# Helices, Prolines and One Arginine: Designing a Minibinder for a Streptomyces Hydrolase

The target is a putative hydrolase from Streptomyces. Its binding site poses a mixed chemical problem. Two helices offer greasy leucine, proline and aromatic side chains, while threonines, a histidine and an arginine sit close by and want polar partners. A small binder has to satisfy both kinds of surface at once.

Target sequence: MSTPPQSGPDALPTPAQSVLLLIDHQPLPYLYSHRPTTVFGNVLSLAKAAEACRVPTVLTTSTEEHSGPLLQPLQVLFPDRGPITRTVTDPWQDRRVVDAVQATGRKNLVIAGLYTETCVTLSALHAADEGYAVHVVTDACAGVTAEAHELAVRRMALAGVVPVTRAAVGTRWAPHRTRNQQLLATLVPEAGA

The starting binder is a 63-residue minibinder whose first two helices do most of the work.

Starting binder: MTPEEALQRLLDEARENGFTGEEAFRVLMEILGPIAFSNPLPPLAERFGSEEDLRRFLEDALA

Predicted structure:
């Protein structure tokens, strides 16, 4: 054991140690989630921090013909790539997803997405079994119900996946950004300049 | 759950977060705009004939 884990603020991974996996941020999963406005604000804030800090980011969607495309505010932050689209439930069972994460060389996988109890849990547990240090940004995830979400977070924590908040990760990655920025100013672009 | 029940849950969450109707409308259009008034969500299109009708509904519900 070359470096013991730290508790406190420095226990969170730095941008250079991290790869961000954004799972299925699409219209229909949001509509049927238990907290779409909360997750939308938090994932947009998280994605902005990742872009600003050059954290490698992998985006996935599932069944876009049915569920809709990746949310455009997320797509515009990563204009060089489209999401990896799939039909299997577990993103980690799509080799393109696994290969994209592996190609970054990063050991800390940070996950945000829908649904907490399905696609997020499955990929988090598989990645942890493969030796990634996995953090799930729980307030940038949602389940179909609050109960399903909370139970899934507990299941992941019992398996060694680390639950974190968007604010904690955002502060670790971009400590100069104010945390009091109004949520709506980051969620909805103003018309015109 | 139905699309209408899902919309009601979104309204309840927006109310809990202190959103005005205009704020809720803008966020909803960012999330659902690609599908809200096209084929994939007929119940929303059937209930609200236009984006302006939806905006008015949200403003009334969150007043």
């Amino acid at each position: 054991m070359s470096t013991p884990p730290q508790s406190g603020p420095d226990a969170l991974p730095t941008p250079a140690q991290s790869v961000l996996l954004l799972i299925d941020h699409q219209p229909l999963p949001y509509l049927y989630s238990h907290r779409p406005t909360t997750v939308f604000g938090n994932v947009l804030s998280l994605a902005k921090a990742a872009e600003a800090c050059r954290v490698p980011t992998v985006l996935t969607t599932s069944t876009e013909e049915h569920s809709g495309p990746l949310l455009q505010p997320l797509q515009v932050l990563f204009p060089d790539r489209g999401p990896i689209t799939r039909t299997v439930t577990d993103p980690w069972q799509d080799r393109r997803v696994v290969d994209a994460v592996q190609a970054t060389g990063r050991k800390n996988l940070v996950i945000a997405g829908l649904y907490t109890e399905t696609c997020v849990t499955l990929s988090a547990l598989h990645a942890a079994d493969e030796g990634y240090a996995v953090h799930v940004v729980t307030d940038a995830c949602a389940g179909v119900t609050a109960e399903a979400h909370e139970l899934a977070v507990r299941r992941m924590a019992l398996a060694g996946v680390v639950p974190v908040t968007r604010a904690a990760v955002g502060t670790r990655w971009a400590p100069h950004r104010t945390r009091n920025q109004q949520l709506l100013a980051t969620l909805v672009p103003e018309a015109g300049a | 759950m139905t699309p209408e029940e899902a919309l009601q849950r979104l309204l309840d969450e927006a109310r809990e977060n202190g959103f005005t109707g205009e704020e809720a409308f803008r966020v909803l259009m960012e999330i659902l705009g690609p599908i809200a008034f096209s084929n994939p969500l007929p119940p929303l299109a059937e209930r609200f004939g236009s984006e302006e009708d939806l905006r008015r509904f949200l403003e009334d519900a969150l007043a």

Each mutant below was built on the working design, meaning the best one so far. Structures and binding effects alike are computed estimates, and only experiments could confirm them.

## R9→Y

Bearing the R9→Y substitution, the binder was predicted to bind the target much less strongly. R9, on the binder's first helix, had hydrogen-bonded to the target's backbone at Y32, S33 and V144 and rested against H34. With tyrosine, no reliable interface was predicted. A likely reason is that tyrosine's single hydroxyl could not replace that set of hydrogen bonds. R9 stayed.

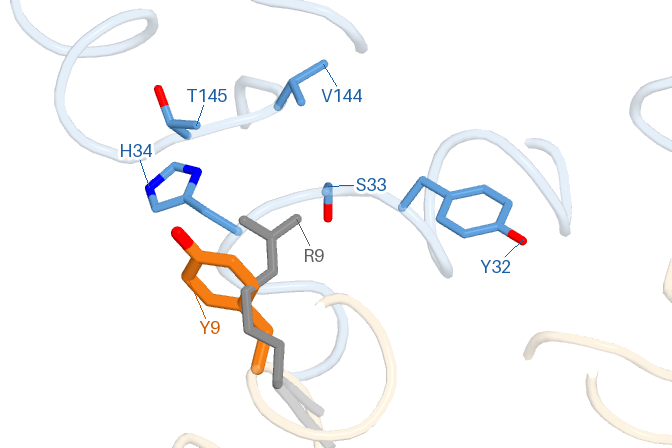
R9→Y in close-up, old side chain gray, new one orange and target residues blue, including Y32, S33, H34 and V144. In every panel, a dashed line is a polar contact in that particular model; the discussion ignores those that don't recur across predictions.

## L7→K + V27→E

The predicted effect of L7→K + V27→E on binding was strongly detrimental. L7, on helix 1, had only brushed the target's L31, while V27, on helix 2, sat against T37 and F40. The model gave no dependable placement for the double mutant. Putting charges in place of two greasy side chains probably hurt, but the pair can't be separated. Neither was kept.

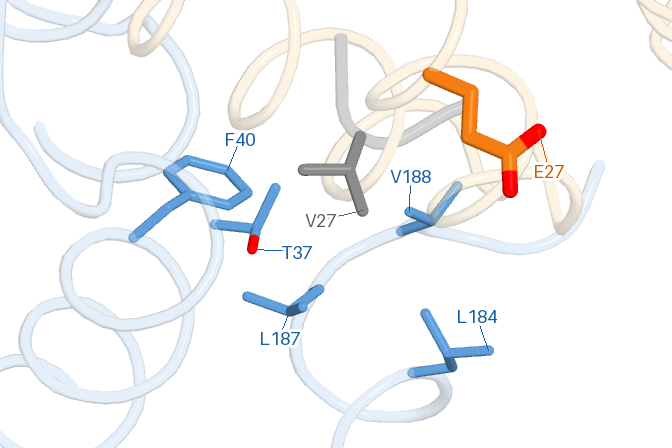
V27→E, laid onto the earlier design's pose, near target residues T37, F40, L184 and L187.

## L10→D

Should L10→D have been adopted, the target would have been held far more weakly, according to the prediction. L10, midway along helix 1, nestled against the target's P36 and T37. The aspartate version had no trustworthy interface, plausibly because a negative charge is a poor match for proline. The working design kept L10.

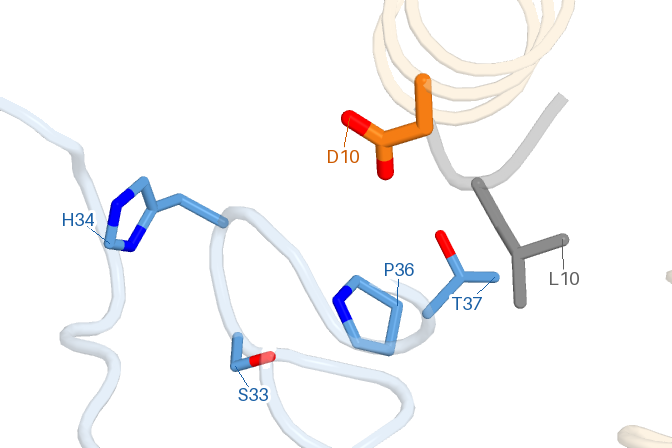
L10→D, laid onto the earlier design's pose, near target residues S33, H34, P36 and T37.

## E13→K

I'd call E13→K a clear predicted loser for binding the target. E13, one turn further along helix 1, lay against R35 and T37 and hydrogen-bonded to both T37 and T38, side chains and backbone included. Lysine left no interface the model could settle on. It swaps a negative charge for a positive one beside the target's arginine, which probably repels it. E13 remained.

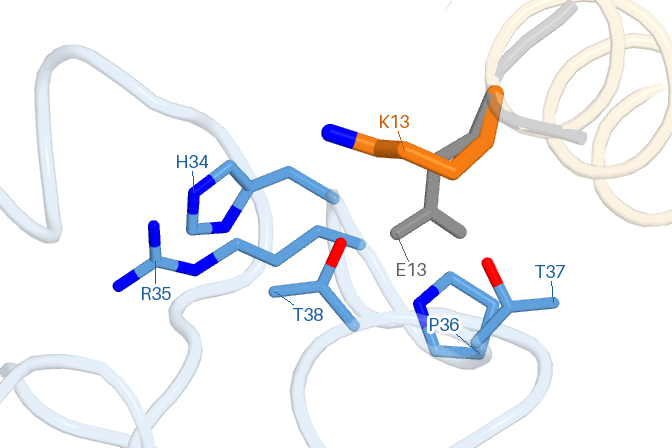
E13→K, laid onto the earlier design's pose, near target residues R35, P36, T37 and T38.

## L10→M

Modelled L10→M in the binder: strengthens binding to the target, and by a large margin. Leucine had touched P36 and T37; methionine touched L31 and P36 instead. The new side chain is still greasy but longer and more flexible, which may suit this patch better. M10 joined the working design.

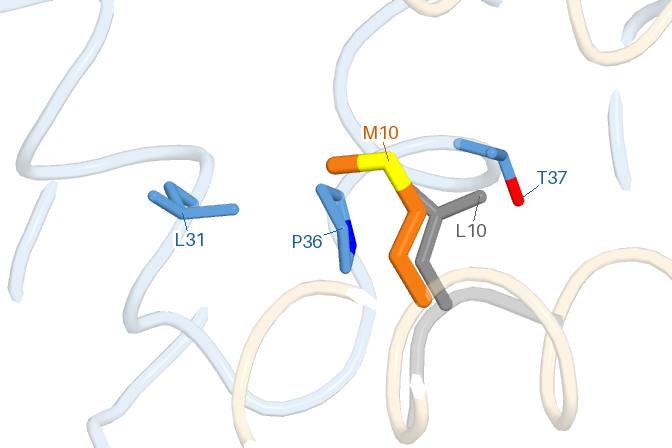
L10→M near target residues L31, P36 and T37.

## N17→A + F25→L + E30→D

Bearing the N17→A + F25→L + E30→D substitutions, the binder was predicted to bind the target more strongly. On the face of it, this is surprising. N17, at the end of helix 1, gave up hydrogen bonds to T37 and T38, and A17 only grazed T38. On helix 2, D30 kept E30's contact with P73 but not the one with F40, and residue 25 had no steady contact before or after. Elsewhere, E13 gained P36, A14 gained T37 and F19 gained T38, while L32 lost P27 and L31. This tally doesn't explain the gain, nor say which substitution earned it. All three were carried forward.

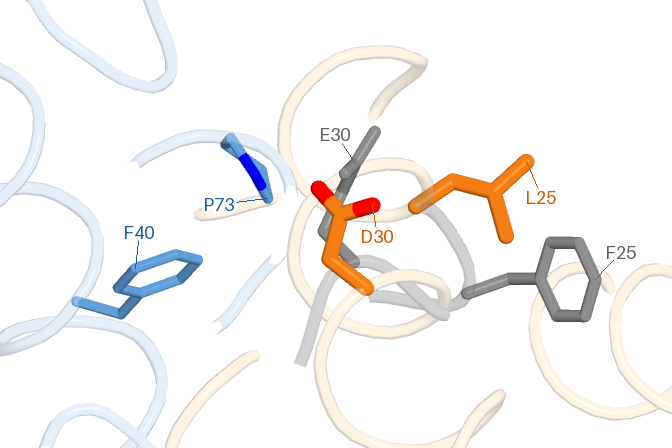
E30→D and F25→L, with target residues F40 and P73.

## L7→V + F19→D

The predicted effect of L7→V + F19→D on binding was severely detrimental. Position 7 hardly changed, with valine still lightly touching L31. F19, in the loop after helix 1, had covered T37, T38 and L187; D19 was left loosely near E190. An aspartate cannot offer phenylalanine's greasy surface, and here its neighbor is also negative. Contacts from E13 and A14 to T37 disappeared too. The pair was dropped, its two effects unseparated.

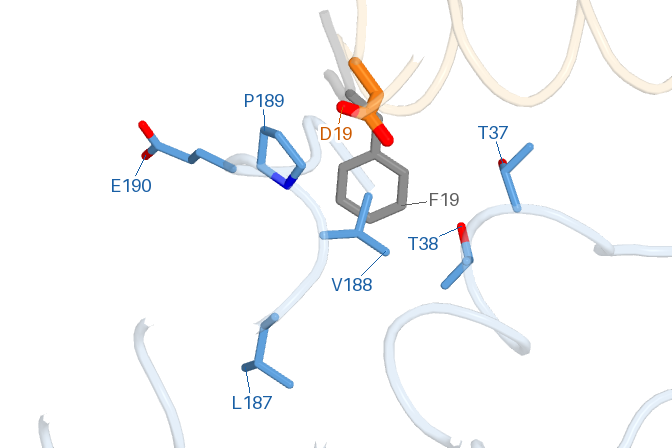
F19→D near target residues T37, T38, L187 and E190.

## F19→L

Should F19→L have been adopted, the target would have been held more weakly, by the model's estimate. L19 kept the contact with L187 but lost T37 and T38. Leucine is smaller than phenylalanine and has no ring, so it probably covers too little here. F19 stayed in place.

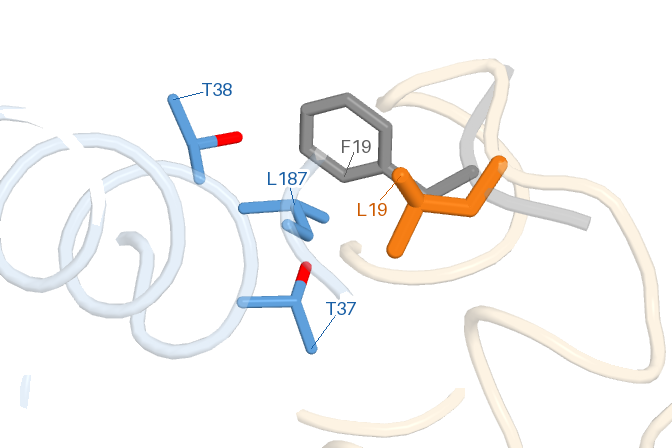
F19→L near target residues T37, T38 and L187.

## V27→K + L41→Y

I'd call V27→K + L41→Y a predicted winner for binding the target. On helix 2, K27 kept V27's contacts with T37 and F40, losing only L187. In the loop beyond that helix, L41 had made loose contact with L28, L31 and Y32; Y41 pressed firmly on all three and added a hydrogen bond to Y32. Tyrosine's mix of ring and hydroxyl plausibly suits that spot, though the pair was never split. Both entered the working design.

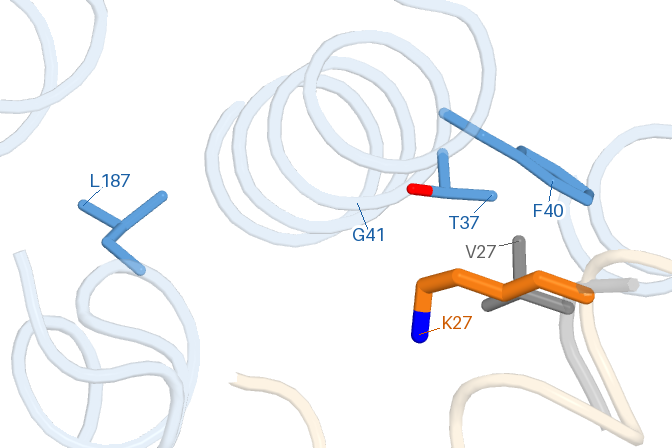
V27→K near target residues T37, F40, G41 and L187.

## F19→Q

Modelled F19→Q in the binder: leaves binding to the target about as it was. By now F19 lay against T37 and A191. Q19 gave up both of those contacts and hydrogen-bonded to T37 instead. That polar bond may roughly repay the lost greasy surface. With no predicted gain, F19 was retained.

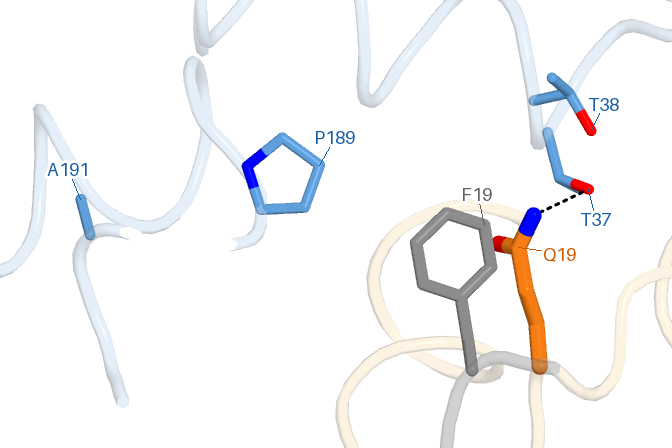
F19→Q near target residues T37, T38, P189 and A191.

## L32→I

Bearing the L32→I substitution, the binder was predicted to bind the target much less strongly. L32, on helix 2, had only skimmed L31, and I32 lost even that. R9 also lost H34, I31 lost P27 and Y41 lost its packing against Y32. Why so mild a swap should cost so much isn't clear from these changes. L32 was kept.

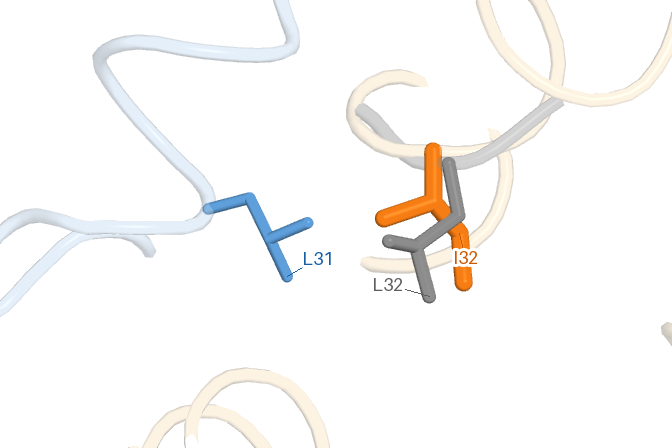
L32→I near target residue L31.

## A6→P + E13→R + I31→K

The predicted effect of A6→P + E13→R + I31→K on binding was heavily detrimental, with no credible interface left. A6 had touched L31 and Y32, E13 had held R35, P36, T37 and T38, and I31, on helix 2, had filled in against P27, Y30 and F40. E13→R again sets positive against the target's R35, a probable contributor, but the three can't be untangled. None was adopted.

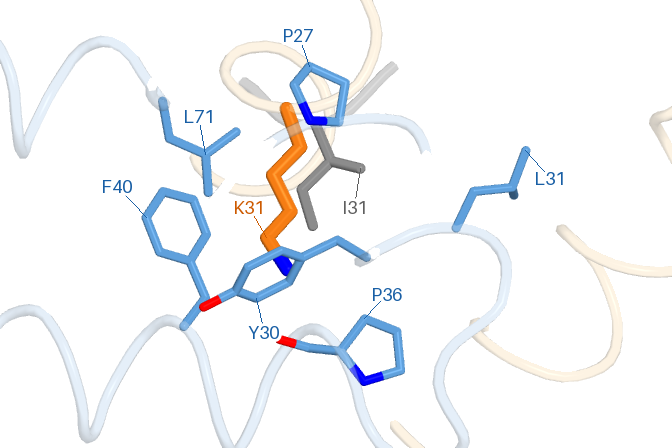
I31→K, laid onto the earlier design's pose, near target residues P27, Y30, P36 and F40.

## A17→N + I35→E

Should A17→N + I35→E have been adopted, the target would have been held far more weakly, the model predicted. I35, near the end of helix 2, had sat on P27 and L28; E35 touched nothing steadily, and the whole binder shifted. N17 only lightly met R35 and T38. E16 gained a salt bridge to R35, yet A6, F19 and K27 each lost a contact. A charge at position 35 probably fits its greasy neighbors badly. The pair was set aside.

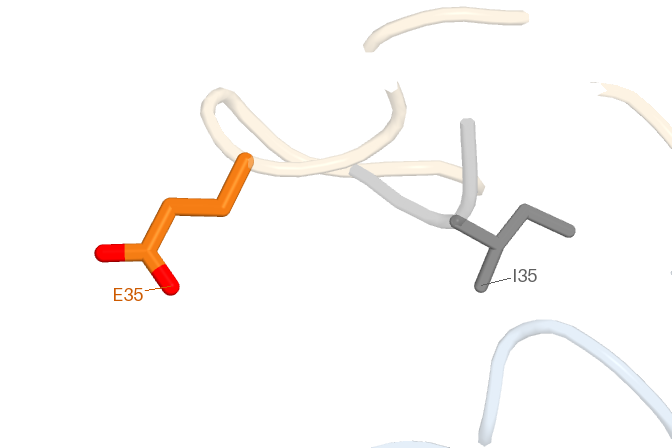
I35→E, with the old binder laid onto the new pose; no target residue is close enough to be drawn.

## G18→A

I'd call G18→A neutral for binding the target, as predicted. Residue 18, in the loop after helix 1, had no steady contact either way. Small shifts elsewhere gave K27 a touch on G41 and I35 one on L31, while P34 lost P69. G18 stayed.

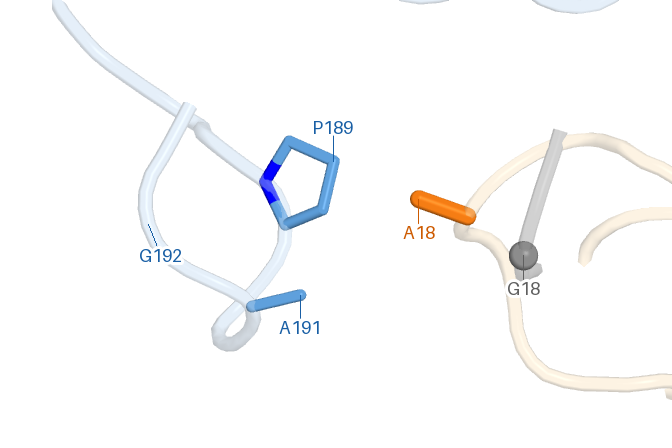
G18→A near target residues P189, A191 and G192.

## M10→Y + D30→W

Modelled M10→Y + D30→W in the binder: weakens binding to the target, and severely. Y10 actually gained contacts, adding T37 to L31 and P36 and hydrogen-bonding to the backbone of Y30 and L31. W30 kept P73 but lost F40, and K27, L28 and P34 each lost a contact. Both new side chains are bulky, which may have disturbed the fit around them, though the blame can't be divided. M10 and D30 stayed.

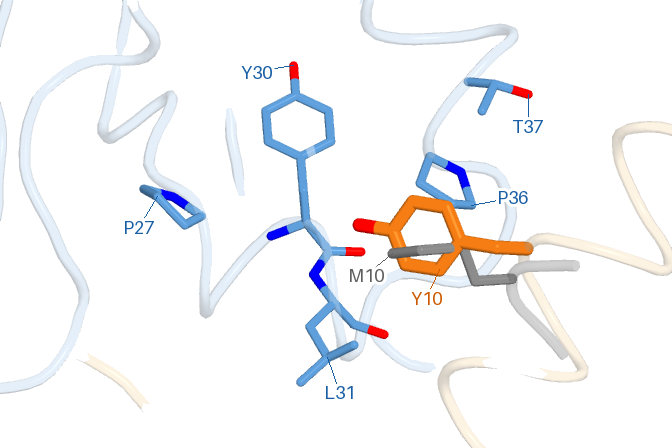
M10→Y near target residues P27, Y30, L31, P36 and T37.

## The final design

The best design carries L10→M, N17→A, F25→L, V27→K, E30→D and L41→Y, and is predicted to bind far more strongly than the starting binder.

Final binder: MTPEEALQRMLDEAREAGFTGEEALRKLMDILGPIAFSNPYPPLAERFGSEEDLRRFLEDALA

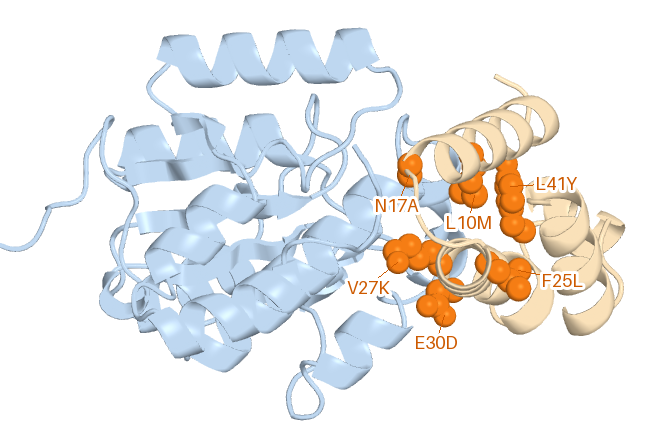
The whole final complex, target pale blue and binder pale orange, with the side chains that differ from the start as orange spheres.

## What this target wants from a binder

The predictions favor a first helix with polar anchors around a greasy center. Position 9 wants arginine, for the backbone of Y32, S33 and V144. Position 13 wants glutamate beside R35, T37 and T38; lysine failed there alone, and arginine failed in company. Between them, position 10 wants a flexible, greasy side chain against L31 and P36: methionine beat leucine, and aspartate fared badly.

On helix 2, isoleucines at 31 and 35 cover P27 and its neighbors, and charged replacements appeared only in losing combinations. Leucine at 32 is worth keeping, though its few contacts don't say why. Position 27 accepts lysine, at least alongside Y41, whereas glutamate appeared only in a losing pair. Tyrosine at 41 looks well matched to L28, L31 and Y32.

At position 19, near T37, phenylalanine or glutamine serves about equally well, and leucine less so. Above all, avoid positive charge next to R35 and negative charge against the greasy patch around P36.